The target is the bacterial transcriptional repressor NrdR: MKCPYCSSTNTNVLDSRPTEQDNSVRRRRECTACHARFTTYERVEYEPILVIKKDGSREAYSREKLLNGLFMATKKCPVSAEELDHFAARIERALRDEGRREITATELGQMVLTGLKKIDPVAYIRFASVYREFDSIDSFRAILAEFEEERNGNSD

The starting design is a 94-residue minibinder: GEEEEEYFKNLYRELFEALKELAEEKGWTKKEYRKGRQIMDFFFLMAFPKKSNGSSGSSDPFDLFEINKEEFDEIEEEVEEIIEEVEEEEEEEE

The predicted pose of the binder on its target:
Amino acid sequence: MKCPYCSSTNTNVLDSRPTEQDNSVRRRRECTACHARFTTYERVEYEPILVIKKDGSREAYSREKLLNGLFMATKKCPVSAEELDHFAARIERALRDEGRREITATELGQMVLTGLKKIDPVAYIRFASVYREFDSIDSFRAILAEFEEERNGNSD
Amino acid sequence: GEEEEEYFKNLYRELFEALKELAEEKGWTKKEYRKGRQIMDFFFLMAFPKKSNGSSGSSDPFDLFEINKEEFDEIEEEVEEIIEEVEEEEEEEE
């Protein structure tokens, strides 16, 4: 590992600890040439996942963008930021376990909807309303019908 | 403008009537009605144009991911003002 301060390649690992968040190893290092100490992280490199937008363009999957949408959908719902972070991690793991390199925005939205339904029914419906282009009273009546069905028959 | 604001007030009234009708038909509890209100208010908020250039909003869920938290809170305050005004009008008519 090259020292970030003096560029010597002679560095030693002083300490290594796993992290819980992204399956990585945190290492404390010391340069034997200049004695500077610094921290490095080792993590598995996954191939990027491309999101295919409705206009056909492609954009790299961004956890930040997914979380922003989730925060919006869960506003005023009893869902913590930690729960949403874990949910995003589950989405990413599912994509990697399937070996996906590409996913349409529509399919990604469906994965999110399926997961949100288990987390919070209100958040599920809120996200669904954006996804389904709700722009009429009939669209709203349909979404309320889904909520009604969920409250009557869908309990774990 | 004024014409757009009146449109959204009328939309909110229609949503509210639909919510009330379903809640009464199905005998919702107060807790269930409150959840239905959250869904309605969110639906209305998403229909409220932020910086429309004459086109309606995107159907792509990732387009919403660009809305930052502060901007969302400002819009929500504006929407709550409209909702309260409409609800006061409906109560006075009864």

All structures and binding changes here are computer predictions, not laboratory measurements.

Q: What is the predicted impact of the binder mutation Lys26Thr on binding strength?

A: Predicted binding is essentially unaffected, so the starting design remains the current lead. Threonine keeps lysine's contact with target Glu148, but the backbone hydrogen bond to target Arg151 disappears, suggesting that this bond matters little.

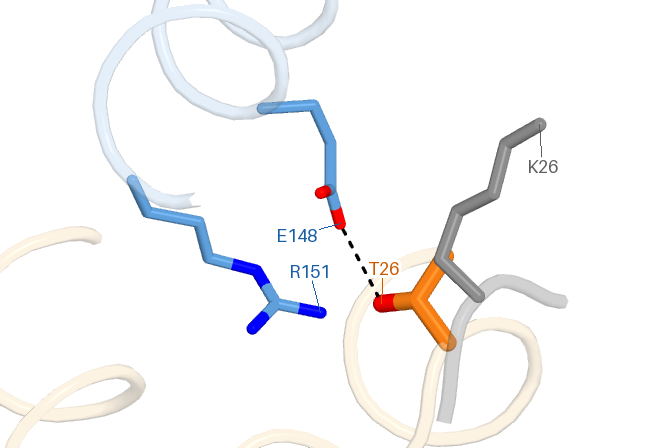
Lys26Thr near Glu148 and Arg151, with the old side chain gray, the new one orange and target residues blue. Only one of the repeated predictions is pictured each time, with dashes for its possible hydrogen bonds; only those that persist from model to model count as bonds in the text.

Q: What do Glu32Asp and Ser58Phe do to modelled affinity?

A: They raise it, and both carry forward. In helix 2, the shorter Asp32 preserves the salt bridge to target Arg151. In the following loop, Phe58 rests against target Val130, which serine only grazed. The added hydrophobic contact may help, though neither mutation is tested alone.

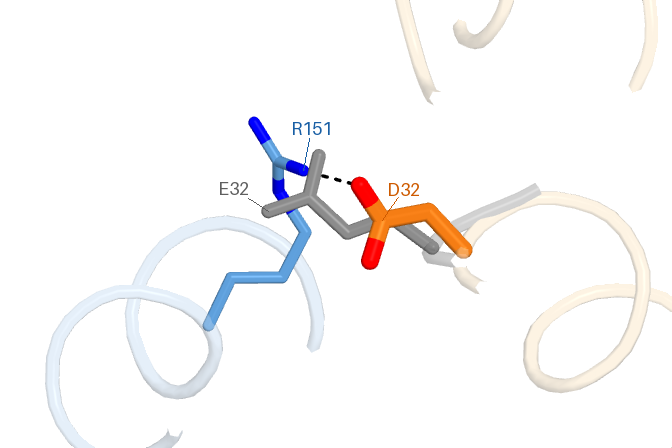
Glu32Asp beside target Arg151.

Q: Would Phe42Arg with Glu66Thr hurt the predicted grip?

A: Yes, severely, and both are dropped. No reliable binding mode emerges, so only the old contacts offer clues. Phe42 lies against target Ala73 and Arg126, where another arginine could be repelled. Threonine cannot replace Glu66's salt bridges to target Lys53 and Lys65.

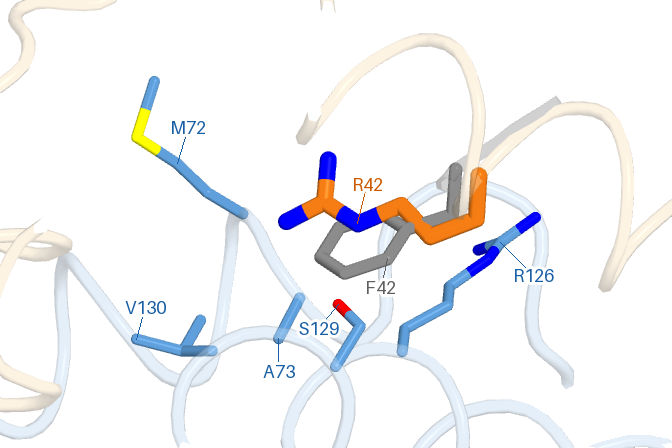
Phe42Arg among target Met72, Ala73, Arg126, Ser129 and Val130.

Q: How do Phe43Tyr, Ser56Lys, Glu66Asp and Asn68Glu affect computed binding strength?

A: It increases, and this variant becomes the current lead. Tyr43 keeps the ring contacts with target Phe134 and Phe140, adds Ile143, and hydrogen-bonds to the target backbone at Glu133 and Ser136. Asp66 retains both salt bridges, while binder positions 56 and 68 make no lasting contact before or after. Tyrosine's hydroxyl is a plausible but unproven source of the gain.

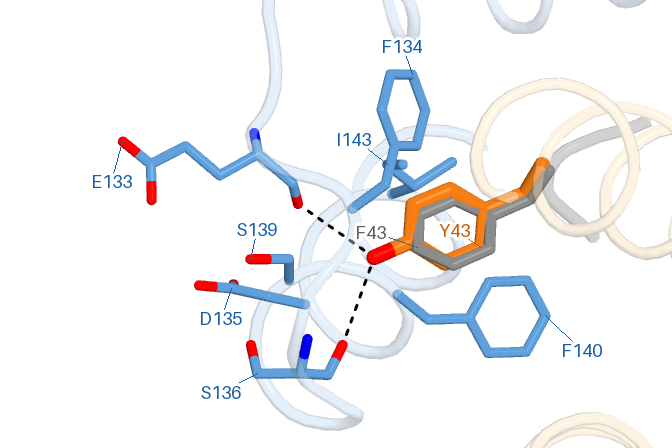
Phe43Tyr near target Glu133, Phe134, Ser136, Phe140 and Ile143.

Q: What happens to predicted affinity with Glu14Asn, Met40Asn, Phe42Met and Phe62His?

A: It falls sharply, with no credible complex, so the current lead stands. Glu14 only brushes target Ile137, but Met40 covers target Phe140, Phe42 meets target Ala73 and Arg126, and Phe62 in helix 3 touches target Val51, Lys53 and Ala105. Making two of these hydrophobic residues polar and removing the third's ring probably costs too much packing.

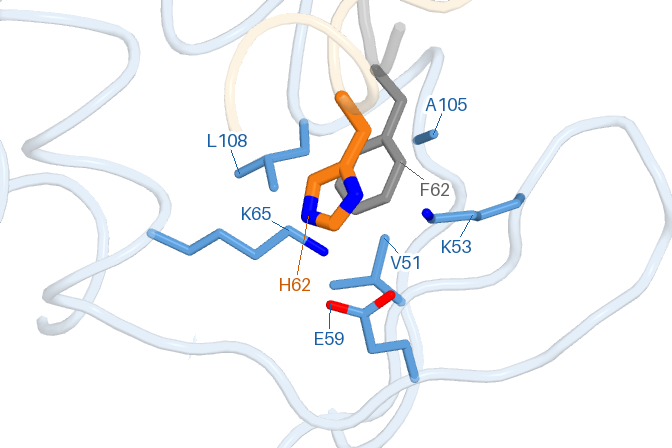
Phe62His near target Val51, Lys53, Ala105 and Leu108.

Q: Would Leu15Gln, Gln38Asn, Lys69Met and Phe72Tyr weaken the modelled grip?

A: No, they would improve it, and all four are kept. Asn38 retains glutamine's hydrogen bond to the target's Lys76 backbone, adding a bond to Arg126 and contact with Val122. Met69 reaches target Asn68, Phe71 and Met72, where lysine had no steady partner. Tyr72 keeps target Met72 and adds Lys75. Gln15 in helix 1 keeps target Phe140 but loses Ile137. The gains apparently outweigh the losses, though the credit cannot be divided.

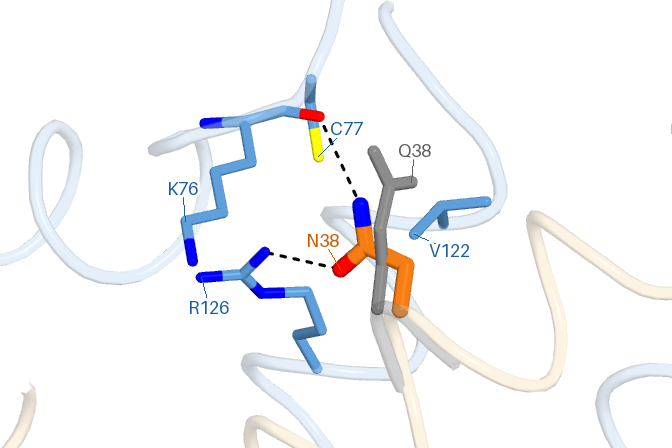
Gln38Asn near target Lys76, Val122 and Arg126.

Q: What is the expected effect of Asp32Ile, Lys35Asp, Asp60Gln and Glu76Val on binding strength?

A: It decreases greatly, leaving no trustworthy pose, and the set is discarded. Ile32 and Val76 cannot form their predecessors' salt bridges, to target Arg151 and to target Lys75 and Lys76 respectively. Aspartate lacks the long hydrocarbon stem that Lys35 lays against target Val122 and Phe147, and Gln60 removes a negative charge beside target Lys53. Any of these could contribute.

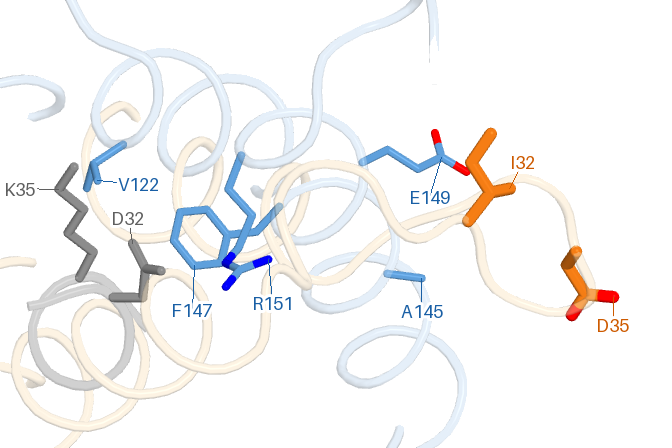
Lys35Asp and Asp32Ile, laid onto the earlier design's pose, near target Val122, Phe147 and Arg151.

Q: What do Asn38Glu, Tyr43Trp, Met69Asn and Tyr72Val do to computed affinity?

A: They lower it substantially, and none is kept. Glu38 forms a salt bridge with target Arg126 but gives up Lys76 and Val122. Trp43 touches more target residues yet loses the hydrogen bond to the Glu133 backbone. Asn69 loses methionine's contacts, and Val72 no longer reaches target Lys75. A new charge pair and a larger ring seem unable to offset these losses.

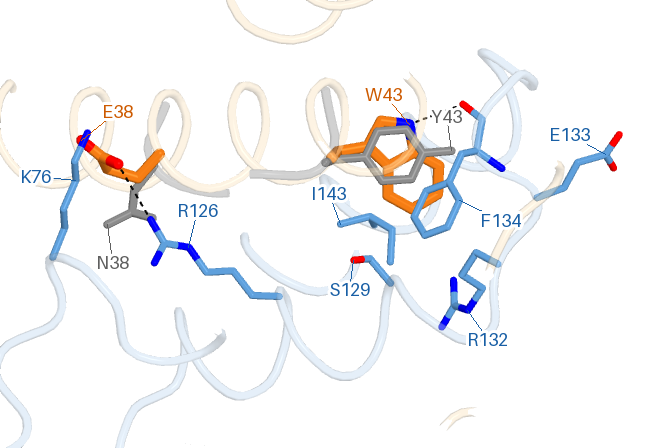
Tyr43Trp and Asn38Glu near target Lys76, Arg126, Glu133 and Phe134.

Q: Would Ile39Asn with Phe42Trp hurt the predicted hold?

A: Yes, badly: the binder cannot be placed with confidence, and the current lead stays. Ile39 sits against target Val122, Ile125 and Phe147, a greasy patch poorly suited to an amide. Tryptophan may also fit poorly where Phe42 meets target Arg126 and Val130. This round cannot separate the two.

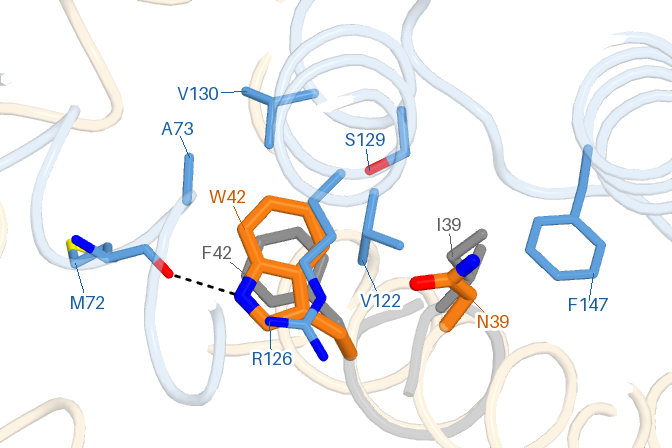
Phe42Trp and Ile39Asn near target Val122, Arg126, Val130 and Phe147.

Q: How does modelled binding strength respond to Ser55Val, Phe65Lys, Tyr72Gly and Glu80Lys?

A: It decreases, so these are dropped. All four positions lose steady contact. Ser55 had a backbone hydrogen bond with target Phe134, Phe65 lay against target Leu66, Gly69 and Phe127, Tyr72 touched target Met72 and Lys75, and Glu80 paired with target Lys76. Removing two rings and reversing a charge plausibly loosens helix 3.

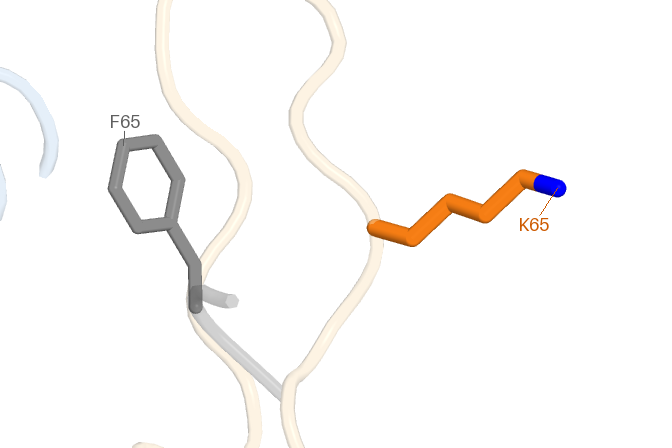
Phe65Lys, with the old binder laid onto the new pose and no target residue close enough to draw.

Q: Where do Tyr7Ser, Asn38Gln, Ile39Thr and Leu64Asp take predicted affinity?

A: Far down, with no dependable pose, and the current lead is unchanged. Serine may be too short for Tyr7's hydrogen bond to target Asp135. Gln38 occurs in earlier designs that dock, so it seems an unlikely sole cause. Thr39 brings polarity to the target's Val122, Ile125 and Phe147 patch, and Asp64 puts a charge where leucine touched target Met72.

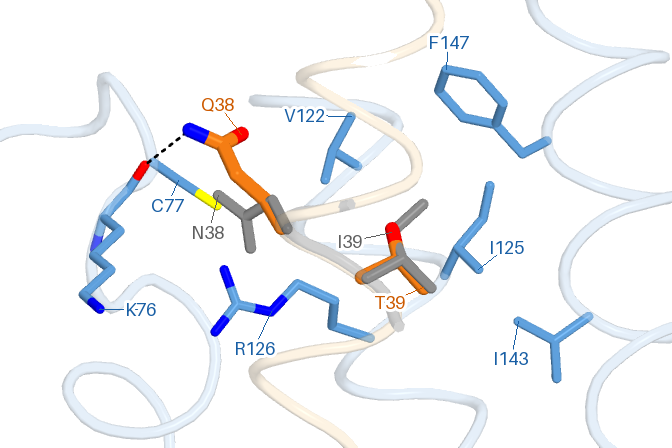
Ile39Thr and Asn38Gln near target Lys76, Val122, Ile125, Arg126 and Phe147.

Q: Would Glu68Ala weaken the computed grip?

A: No, it would improve it greatly, making this the current lead. Both side chains merely skim target Met72, so direct contacts do not explain the gain. Nearby, binder Phe62 gains target Phe127 and loses Val51, while binder Asp63 gains a salt bridge to target Lys65. Alanine favors helices and removes a charge from an acidic stretch, which may let helix 3 settle differently.

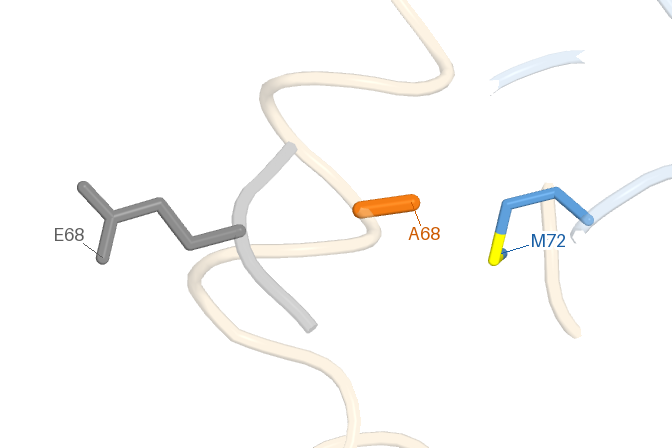
Glu68Ala near target Met72, with the old binder laid onto the new pose.

Q: What is the impact of Phe42Trp alone on predicted binding strength?

A: It decreases steeply, so phenylalanine stays. Tryptophan keeps target Met72 and Arg126 and adds hydrogen bonds to Ser129 and the Arg126 backbone, but loses Val130. Binder Lys50 and Lys51 also lose their holds on target Val130 and Phe134, respectively. The larger ring appears to disturb its neighbors' fit.

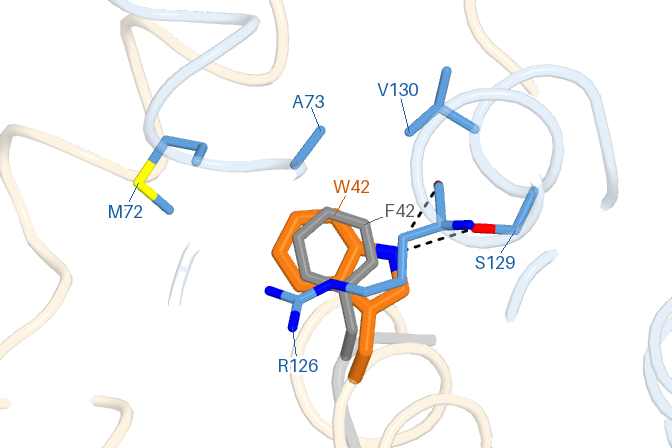
Phe42Trp among target Met72, Arg126, Ser129 and Val130.

Q: What do Leu19Tyr, Leu22Ile, Trp28Glu and Asp60Gly do to expected affinity?

A: They lower it drastically, no convincing complex forms, and none carries forward. Both leucines rest on target Leu144, where different shapes may fit poorly. Trp28 covers target Phe147 and Arg151 and hydrogen-bonds to Glu148, which glutamate might repel. Glycine removes Asp60's salt bridge to target Lys53. The individual costs are unknown.

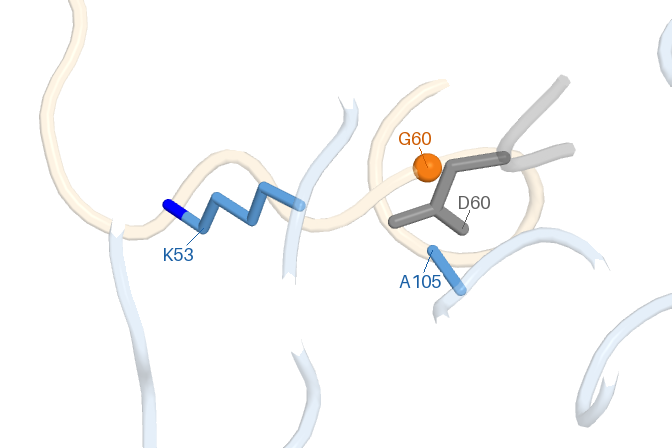
Asp60Gly near target Lys53 and Ala105.

Q: Would Lys56Ser hurt the modelled grip?

A: Yes, it would weaken it, so lysine is retained. Although it had no steady partner when introduced, this loop lysine now touches target Glu133 and forms a salt bridge with Asp135. Serine does neither, suggesting that length and positive charge matter in this pose.

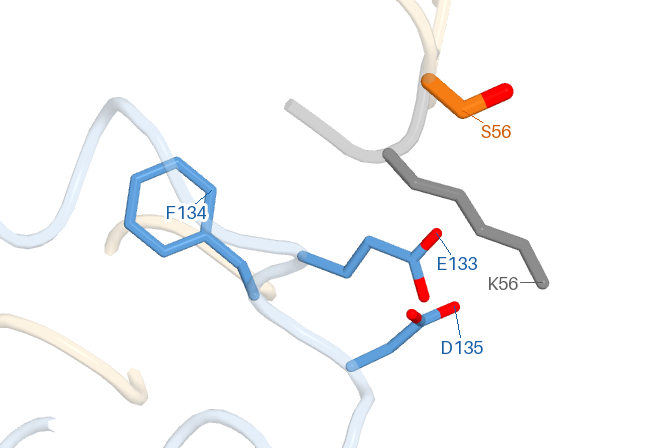
Lys56Ser near target Glu133, Phe134 and Asp135.

Q: How do Leu19Val and Phe42Ile change predicted binding strength?

A: It decreases markedly, and both are dropped. Val19 keeps target Leu144 and adds Phe140. Ile42 keeps target Arg126 but trades Met72 and Val130 for Val122, while binder Lys35 and Asn38 lose their contacts with Val122. Position 42 is the likelier cause, though this pair does not isolate it.

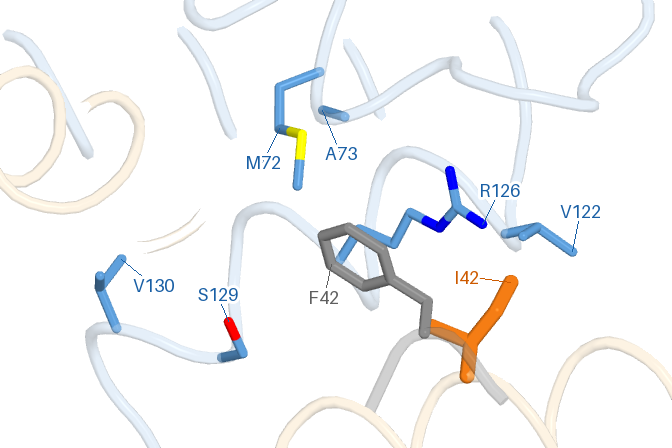
Phe42Ile among target Met72, Val122, Arg126 and Val130.

The best design overall is the Glu68Ala variant from round 12, with a confidently modelled interface and much stronger predicted binding than the start: GEEEEEYFKNLYREQFEALKELAEEKGWTKKDYRKGRNIMDFYFLMAFPKKSNGSKGFSDPFDLFDIAMEEYDEIEEEVEEIIEEVEEEEEEEE

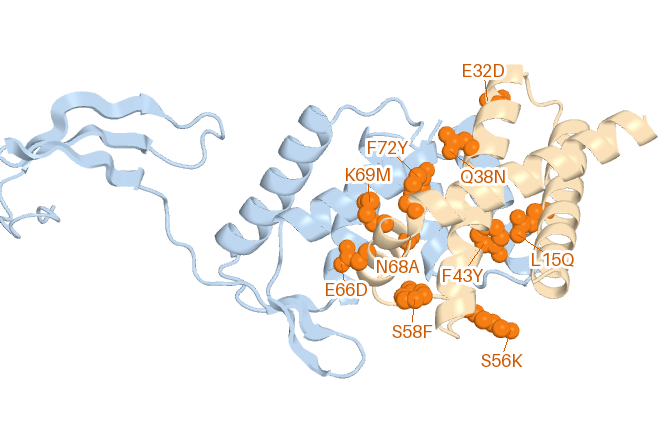
The final complex, with the target pale blue, the binder pale orange and side chains that differ from the start as orange spheres.

The predictions favor a hydrophobic core against NrdR. Binder Leu19 and Leu22 cover target Leu144, Trp28 and Ile39 meet target Phe147, and Met40 and Tyr43 meet target Phe140, with tyrosine also bonding to the target backbone. Position 42 appears to need phenylalanine against target Met72, Arg126 and Val130, since every variant replacing it fares much worse. In helix 3, aromatic rings at 62 and 65 suit target Phe127, while Met69 and Tyr72 suit target Met72.

Around that core, the predictions favor acidic binder residues at 32, facing target Arg151, and at 60 and 63, facing target Lys53. They also favor Asn38 for hydrogen bonds to target Lys76 and Arg126, lysine at 56 for target Asp135, and alanine over glutamate at 68. They argue against making the core's hydrophobic side chains polar, removing charged partners, or enlarging the ring at 42, even when that adds hydrogen bonds.